A methionine on a helix of the target, a STAS domain-containing protein from Paenibacillus, sits in the middle of the site studied here, with proline and valine side chains on one side and arginines on the other. The starting design is an 86-residue helical minibinder. All structures and effects on binding described here are computed, and none has been measured.

Target sequence: MGKFILKTDATKKVIDIELEGTFTEEDGLKSIQAYKEKIIGITPADYQLKIDCRKLNVTAPEVVPLLEGCFIMFKGDGFEKVNLTLENNPVLKMQLSRLGRKAGLENLEIISV

Starting binder sequence: SKKDPSGLTPKELKELGFDPKGLKELNKYAKKKIKKYKKIVKSGDKKAADAFKKNLIMQLKYYASQAPEDHKKVVAKFIKELNKIN

Modelled complex:
Amino acid sequence: MGKFILKTDATKKVIDIELEGTFTEEDGLKSIQAYKEKIIGITPADYQLKIDCRKLNVTAPEVVPLLEGCFIMFKGDGFEKVNLTLENNPVLKMQLSRLGRKAGLENLEIISV
Amino acid sequence: SKKDPSGLTPKELKELGFDPKGLKELNKYAKKKIKKYKKIVKSGDKKAADAFKKNLIMQLKYYASQAPEDHKKVVAKFIKELNKIN
Repeated sequence: MGKFILKTDATKKVIDIELEGTFTEEDGLKSIQAYKEKIIGITPADYQLKIDCRKLNVTAPEVVPLLEGCFIMFKGDGFEKVNLTLENNPVLKMQLSRLGRKAGLENLEIISV
Repeated sequence: SKKDPSGLTPKELKELGFDPKGLKELNKYAKKKIKKYKKIVKSGDKKAADAFKKNLIMQLKYYASQAPEDHKKVVAKFIKELNKIN
């Protein structure tokens, strides 16, 4: 089961997202809806998006189109910068890097800690 | 050849972790996962061990399907190692 937590900091102009577990399609759709609701009244172009993926599992092939849709959504929102943080997880790094590139998200940085 | 068979540039390969450093990290990752699998097997929880192994093999095969030949060989080695543990 996938877990999604979103916090905003208007002073620092940062949106923090934490992802955990294995996302089903239903989990992904609920998370996207929650994201859209929580960014109402925010200008994403003024913000940095930080996503903690340290507890995130590799997305199953049938859910990958939804994950790609998230990257397309972030590109369209126009964030100043998008940072993904993961532990040493080459499979997840490959997946996220490939999808970010395919979505055209050029301001994406993926950091392993 | 001038171009990688995958059609990716050296920069793209590096971003995906398909470079020598990434190969080193793949080895470290797989060794850590195998160690964890061994602990689950030793615990006697067969259901958890089978689920962990199946999921890990699925992830490693996914990685290999995208990876250059040297990374594919490393994945194959670790899958063989996993299958020897019971």

That methionine, target M94, is surrounded by binder F18, Y62, Y63 and Q66. The binder's first helix lies against target S97, R98 and R101, its second meets N89 and P90, and its third reaches across P90, V91, Q95 and V58. Changes are always made in the binder, and the starting design is the initial running best.

The variant E15R with F18K is predicted to be strongly deleterious. Binder E15, in helix 1, makes a backbone hydrogen bond to target S97, and F18, in the following loop, rests on M94. The variant has no reliable pose, so its new contacts are unknown. It may suffer both from losing a nonpolar partner for the methionine and from adding positive charge near the target's arginines.

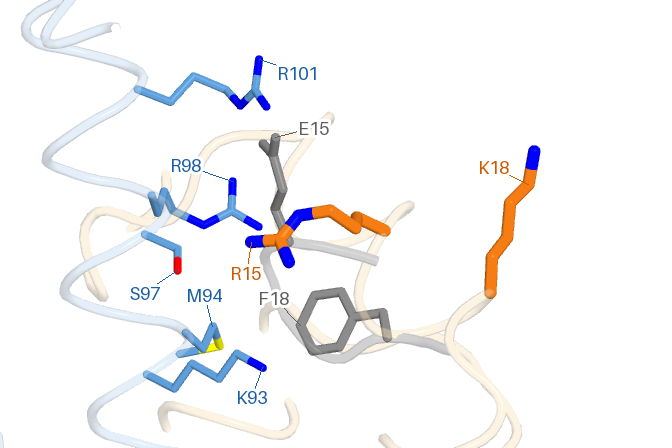
E15R and F18K overlaid on the earlier pose, with old side chains in gray, new ones in orange, and target K93, M94, S97, R98 and R101 in blue. Only one of the repeated predictions is pictured each time, with dashes for its possible hydrogen bonds; only those that persist from model to model count as bonds in the text.

Combining F18G with L26F is expected to give a much weaker binder. Glycine removes the ring that covers target M94 and may loosen the loop, while phenylalanine adds bulk in helix 2, where binder L26 only grazes target P90. The complex becomes uncertain, and either change could be responsible.

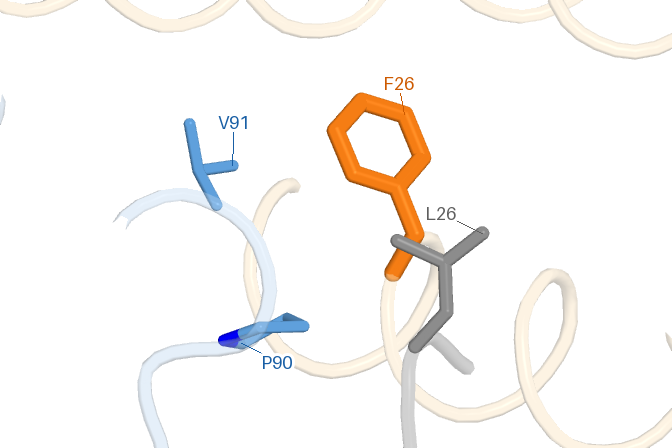
L26F beside target P90 and V91.

Y29I with Y62D is predicted to be highly deleterious. Binder Y29 lies against target N89 and P90, while binder Y62 touches target V58, V91, M94 and Q95 and hydrogen bonds to Q95. No dependable placement emerges for the variant. A short, charged aspartate seems poorly suited to the broad, largely nonpolar surface under Y62.

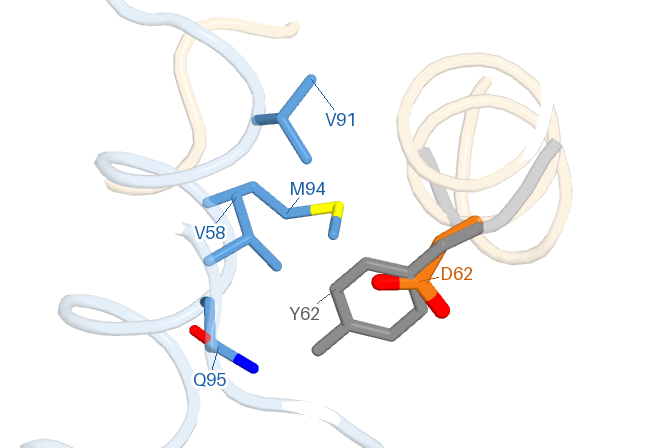
Y62D overlaid on the earlier pose, with target V58, V91, M94 and Q95.

With Q59E and Y63K, both in helix 3, the design is expected to bind far more weakly. Binder Q59 contacts target V58, and binder Y63 covers the hydrophobic patch formed by target P90, V91 and M94. Lysine would put a charge on that patch, a possible reason the variant cannot be placed with confidence.

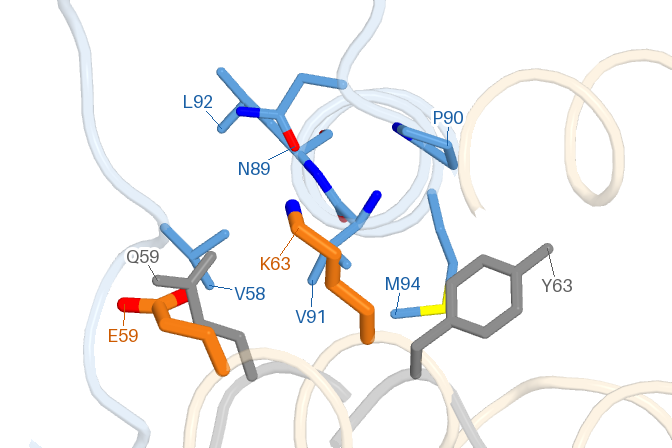
Q59E and Y63K overlaid on the earlier pose, near target V58, P90, V91 and M94.

The pairing of L16K and Y63E is predicted to be severely deleterious. Binder L16 sits against target S97 and R98, where a lysine would face like charge. Glutamate at binder position 63 would offer the hydrophobic patch a carboxylate instead of a ring. Both explanations are inferences, since the bound arrangement is unresolved.

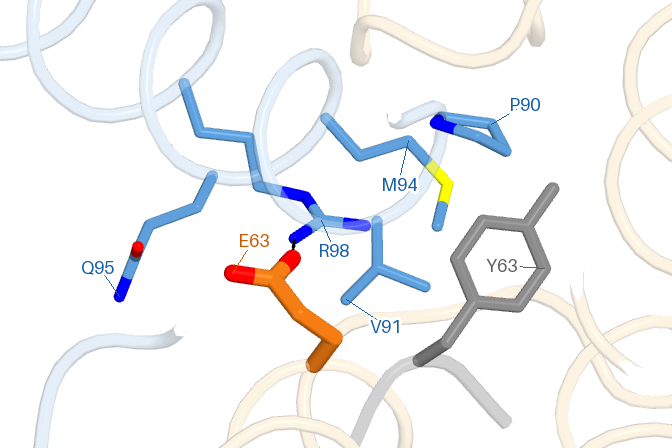
Y63E with target P90, V91, M94, Q95 and R98.

Y63M together with Q66L is expected to make a much weaker binder. Binder Q66, in the loop after helix 3, touches target M94 and R98 and hydrogen bonds to R98, which a leucine side chain cannot do. Both replacements are nonpolar, yet no convincing pose results, suggesting that hydrophobicity alone is not enough here.

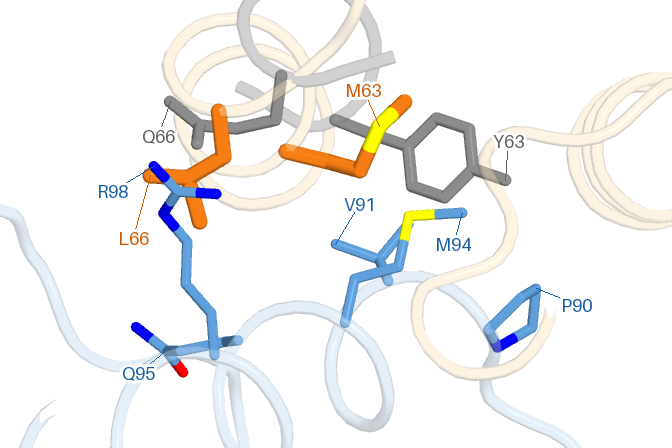
Y63M and Q66L near target P90, V91, M94 and R98.

For Y63S with Q66Y, the predicted effect is strongly deleterious. Serine is probably too small to cover target P90, V91 and M94 as binder Y63 does. The variant's position on the target is uncertain, so a tyrosine further along the chain does not appear to compensate.

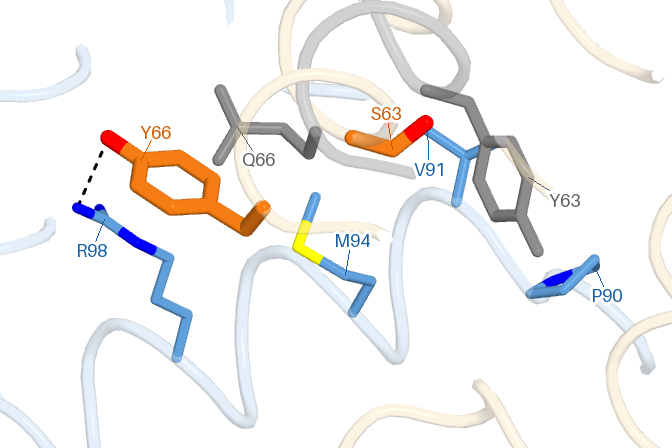
Y63S and Q66Y with target P90, V91, M94 and R98.

A variant carrying Y62Q and Y63R is expected to be a far weaker binder. These neighboring tyrosines both lie against target V91 and M94. Exchanging them for flexible polar side chains plausibly dismantles the nonpolar center of the interface, and no trustworthy pose remains.

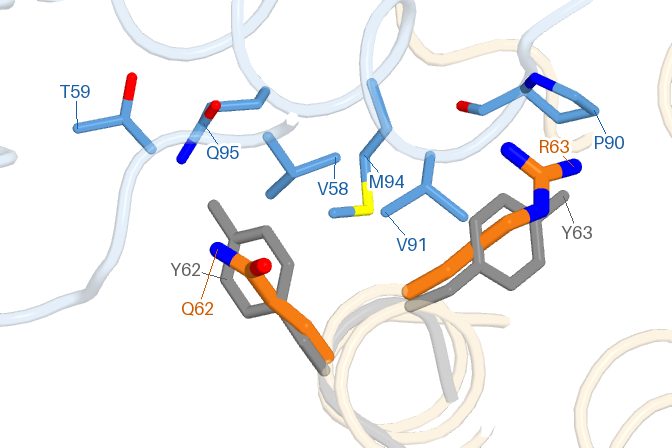
Y62Q and Y63R overlaid on the earlier pose, near target V58, P90, V91, M94 and Q95.

E12Q plus Y63Q is predicted to be very deleterious. Binder E12 forms a salt bridge with target R101, which requires the charge that glutamine lacks, and Y63Q takes the ring off the hydrophobic patch. New contacts cannot be assigned reliably. The starting design is still the running best.

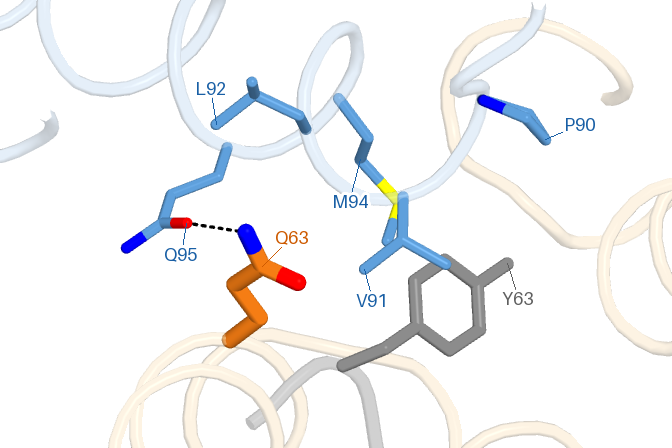
Y63Q beside target P90, V91, L92, M94 and Q95.

E15D with Y29E is expected to yield a weaker binder. Binder D15 keeps the backbone hydrogen bond to target S97, while binder E29 still touches target P90 but loses the tyrosine's contact with N89. Reduced coverage at this edge is a reasonable explanation, though the changes are not tested separately.

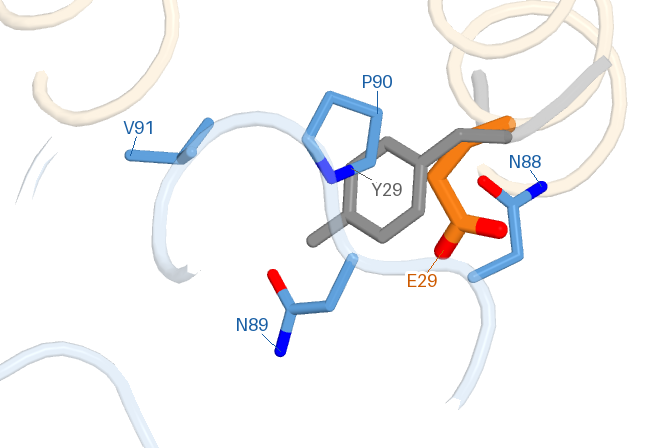
Y29E with target N88, N89, P90 and V91.

The combination of L16D and Q59E is predicted to be beneficial. Where leucine simply rests against target S97 and R98, binder D16 hydrogen bonds to S97, stays against R98, and forms salt bridges with R98 and R101. Binder E59 keeps the contact with target V58 and adds V91. Matching an acid to the arginines is a likely contributor, but the gain belongs to the pair. The result also points to Y63K as the main problem in the earlier variant containing Q59E. Both L16D and Q59E enter the running best.

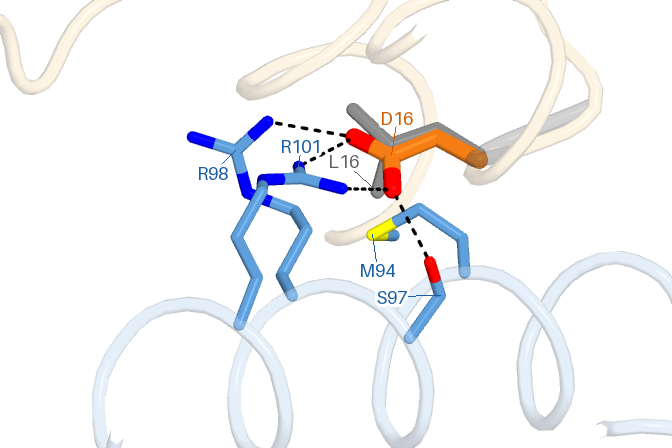
L16D with target M94, S97, R98 and R101.

On this background, D16K with Y29R is expected to produce a much weaker binder. Lysine reverses the charge that pairs with target R98 and R101, and arginine replaces the ring lying on target N89 and P90. Repulsion from the basic surface would make sense, although the pose is too uncertain to show it.

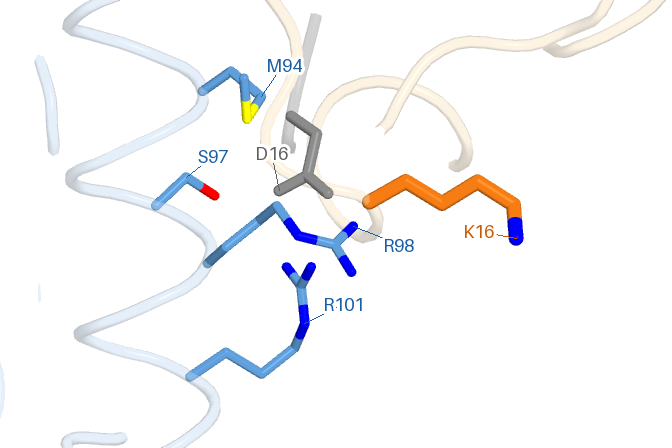
D16K overlaid on the earlier pose, with target M94, S97, R98 and R101.

D16Q and Y63R together are predicted to be strongly deleterious. Binder Q16 touches target R98 but loses the salt bridges and the hydrogen bond to S97. Binder R63 retains target V91 and M94 but leaves P90. The disturbance spreads: binder E15 loses its bond to S97, and binder E59 and Y62 lose V91. New contacts from binder Y29 to target V91, and from binder M58 to target V58 and A60, evidently do not make up the difference.

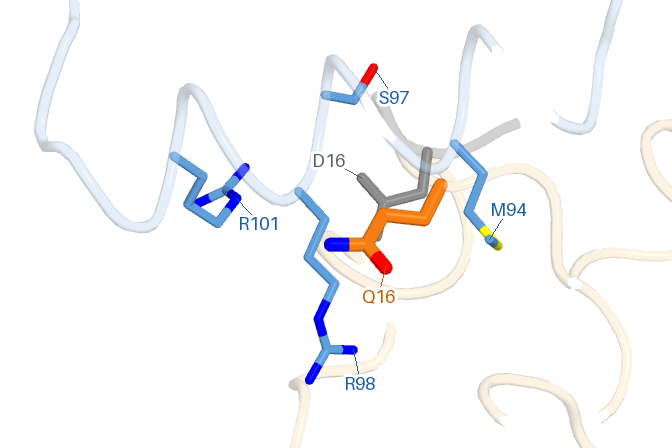
D16Q beside target M94, S97, R98 and R101.

With D16L and Y29F, a weaker binder is expected. Binder F29 keeps target N89 and P90 and adds V91, so packing there survives without the hydroxyl. Binder L16 returns to resting on target S97 and R98, and the loss of the aspartate's hydrogen bond and salt bridges seems the likelier cost.

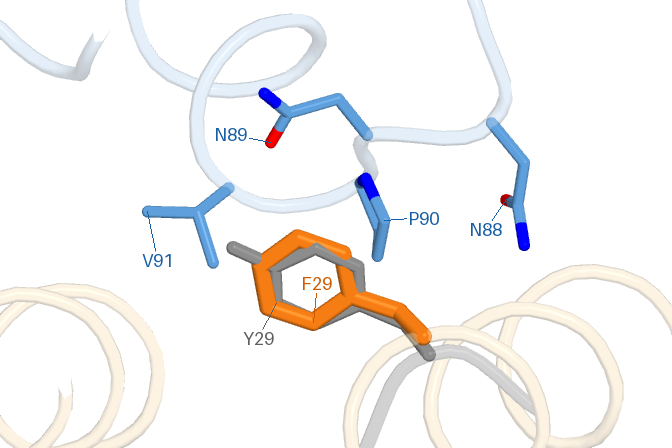
Y29F with target N88, N89, P90 and V91.

S65Q with I79L is predicted to be beneficial. Neither binder position, in helices 3 and 4 respectively, makes a consistent contact with the target before or after the change. Elsewhere, binder Y29 gains target V91 and binder M58 gains target P61, while binder Y62 loses V91. This may reflect a small adjustment of the helices, but the contacts do not clearly explain the gain. Both changes are carried forward.

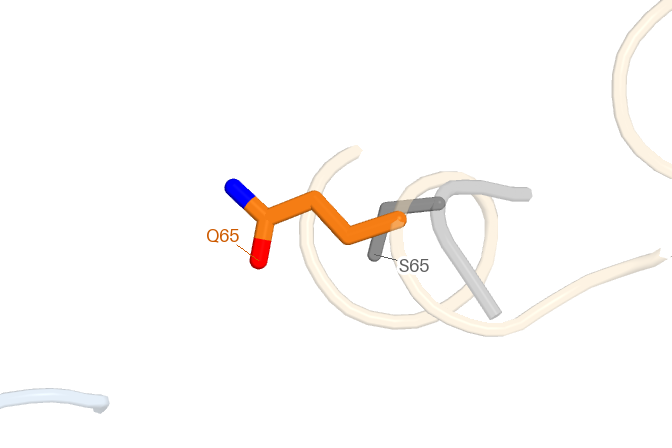
S65Q, with no target residue close enough to be drawn.

Adding F18Y and Q66M is expected to make a stronger binder. Binder Y18 trades the phenylalanine's contact with target M94 for a hydrogen bond to R98. Binder M66 lies along R98, giving up the glutamine's hydrogen bond to it and its contact with M94. The loops may be sharing the work, one engaging the arginine's polar tip and the other its hydrocarbon stem. Meanwhile, binder Y62 picks up contact with target V58 and a hydrogen bond to Q95, both also seen at the start, and binder D16 stops packing against R98 but keeps the salt bridge. The pair joins the running best.

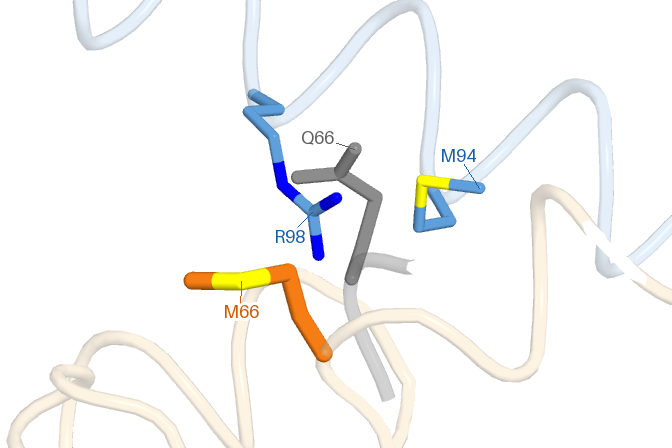
Q66M near target M94 and R98.

The reversions D16L and E59Q are predicted to be deleterious. Binder Q59 touches target V58 and V91 just as the glutamate does. Binder L16 contacts target M94, S97 and R98 but lacks the aspartate's polar interactions, and binder Y18 loses its hydrogen bond to R98. These differences suggest that position 16 matters more than position 59.

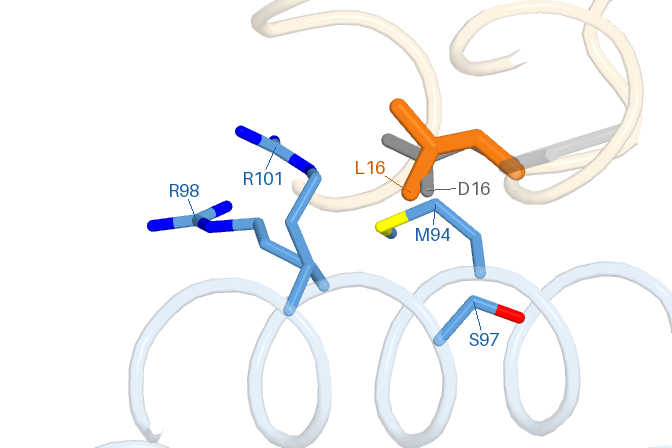
D16L with target M94, S97, R98 and R101.

D16P with Y63F is expected to give a far weaker binder. Proline removes the charge facing target R98 and R101 and may distort binder helix 1. Phenylalanine keeps a ring for target P90, V91 and M94 but drops the hydroxyl. With no reliable pose and both changes made at once, the importance of that hydroxyl remains open.

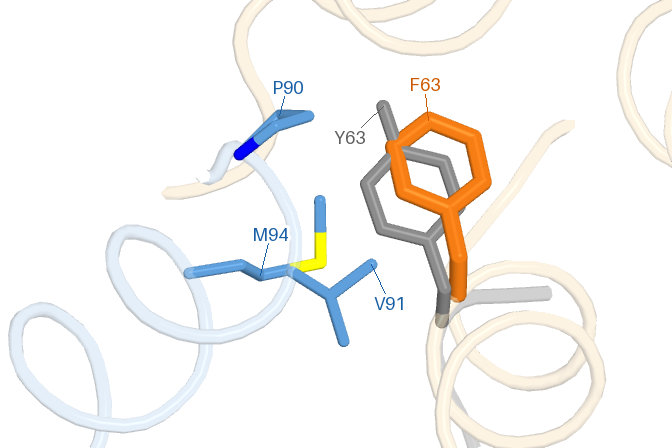
Y63F beside target P90, V91 and M94.

The best design overall carries L16D, F18Y, Q59E, S65Q, Q66M and I79L. It is expected to be a much stronger binder than the starting design, and its interface is predicted with confidence.

Final binder sequence: SKKDPSGLTPKELKEDGYDPKGLKELNKYAKKKIKKYKKIVKSGDKKAADAFKKNLIMELKYYAQMAPEDHKKVVAKFLKELNKIN

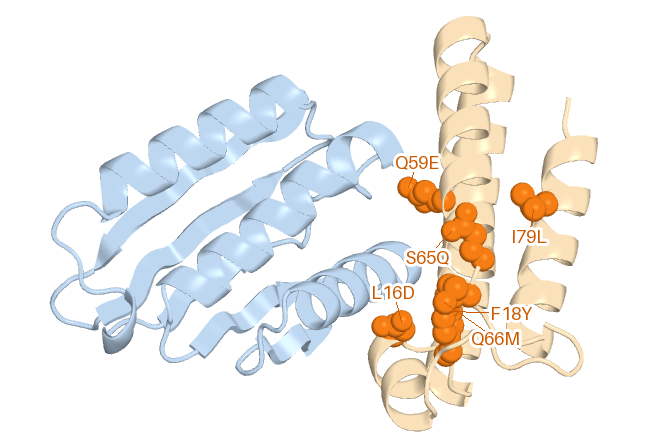
The whole final complex, with the target in pale blue, the binder in pale orange, and side chains that differ from the start as orange spheres.

The predictions favor a binder that covers the target's nonpolar patch with aromatic rings and meets its arginines with acids. Binder Y63 lies over target P90, V91 and M94, binder Y62 spans target V58, M94 and Q95, and binder Y29 covers the edge from target N89 to V91. In helix 1, binder E12, E15 and D16 all pair with target R101, and D16 also engages S97 and R98. Around target R98, the favored combination is a hydrogen-bonding tyrosine at binder position 18 and a methionine at 66. Binder M58 and E59 extend the interface to target P61 and V58, while binder Q65 and L79 are favored together for reasons that remain unclear.

The predictions argue against positive charge facing the arginines, giving up the aspartate at binder position 16, and replacing the central tyrosines. Every variant that alters binder Y62 or Y63 is expected to bind much more weakly, as are those that remove the ring at position 18. Because all changes come in pairs, these preferences rest on recurring patterns and modelled contacts, and no single change is proved responsible.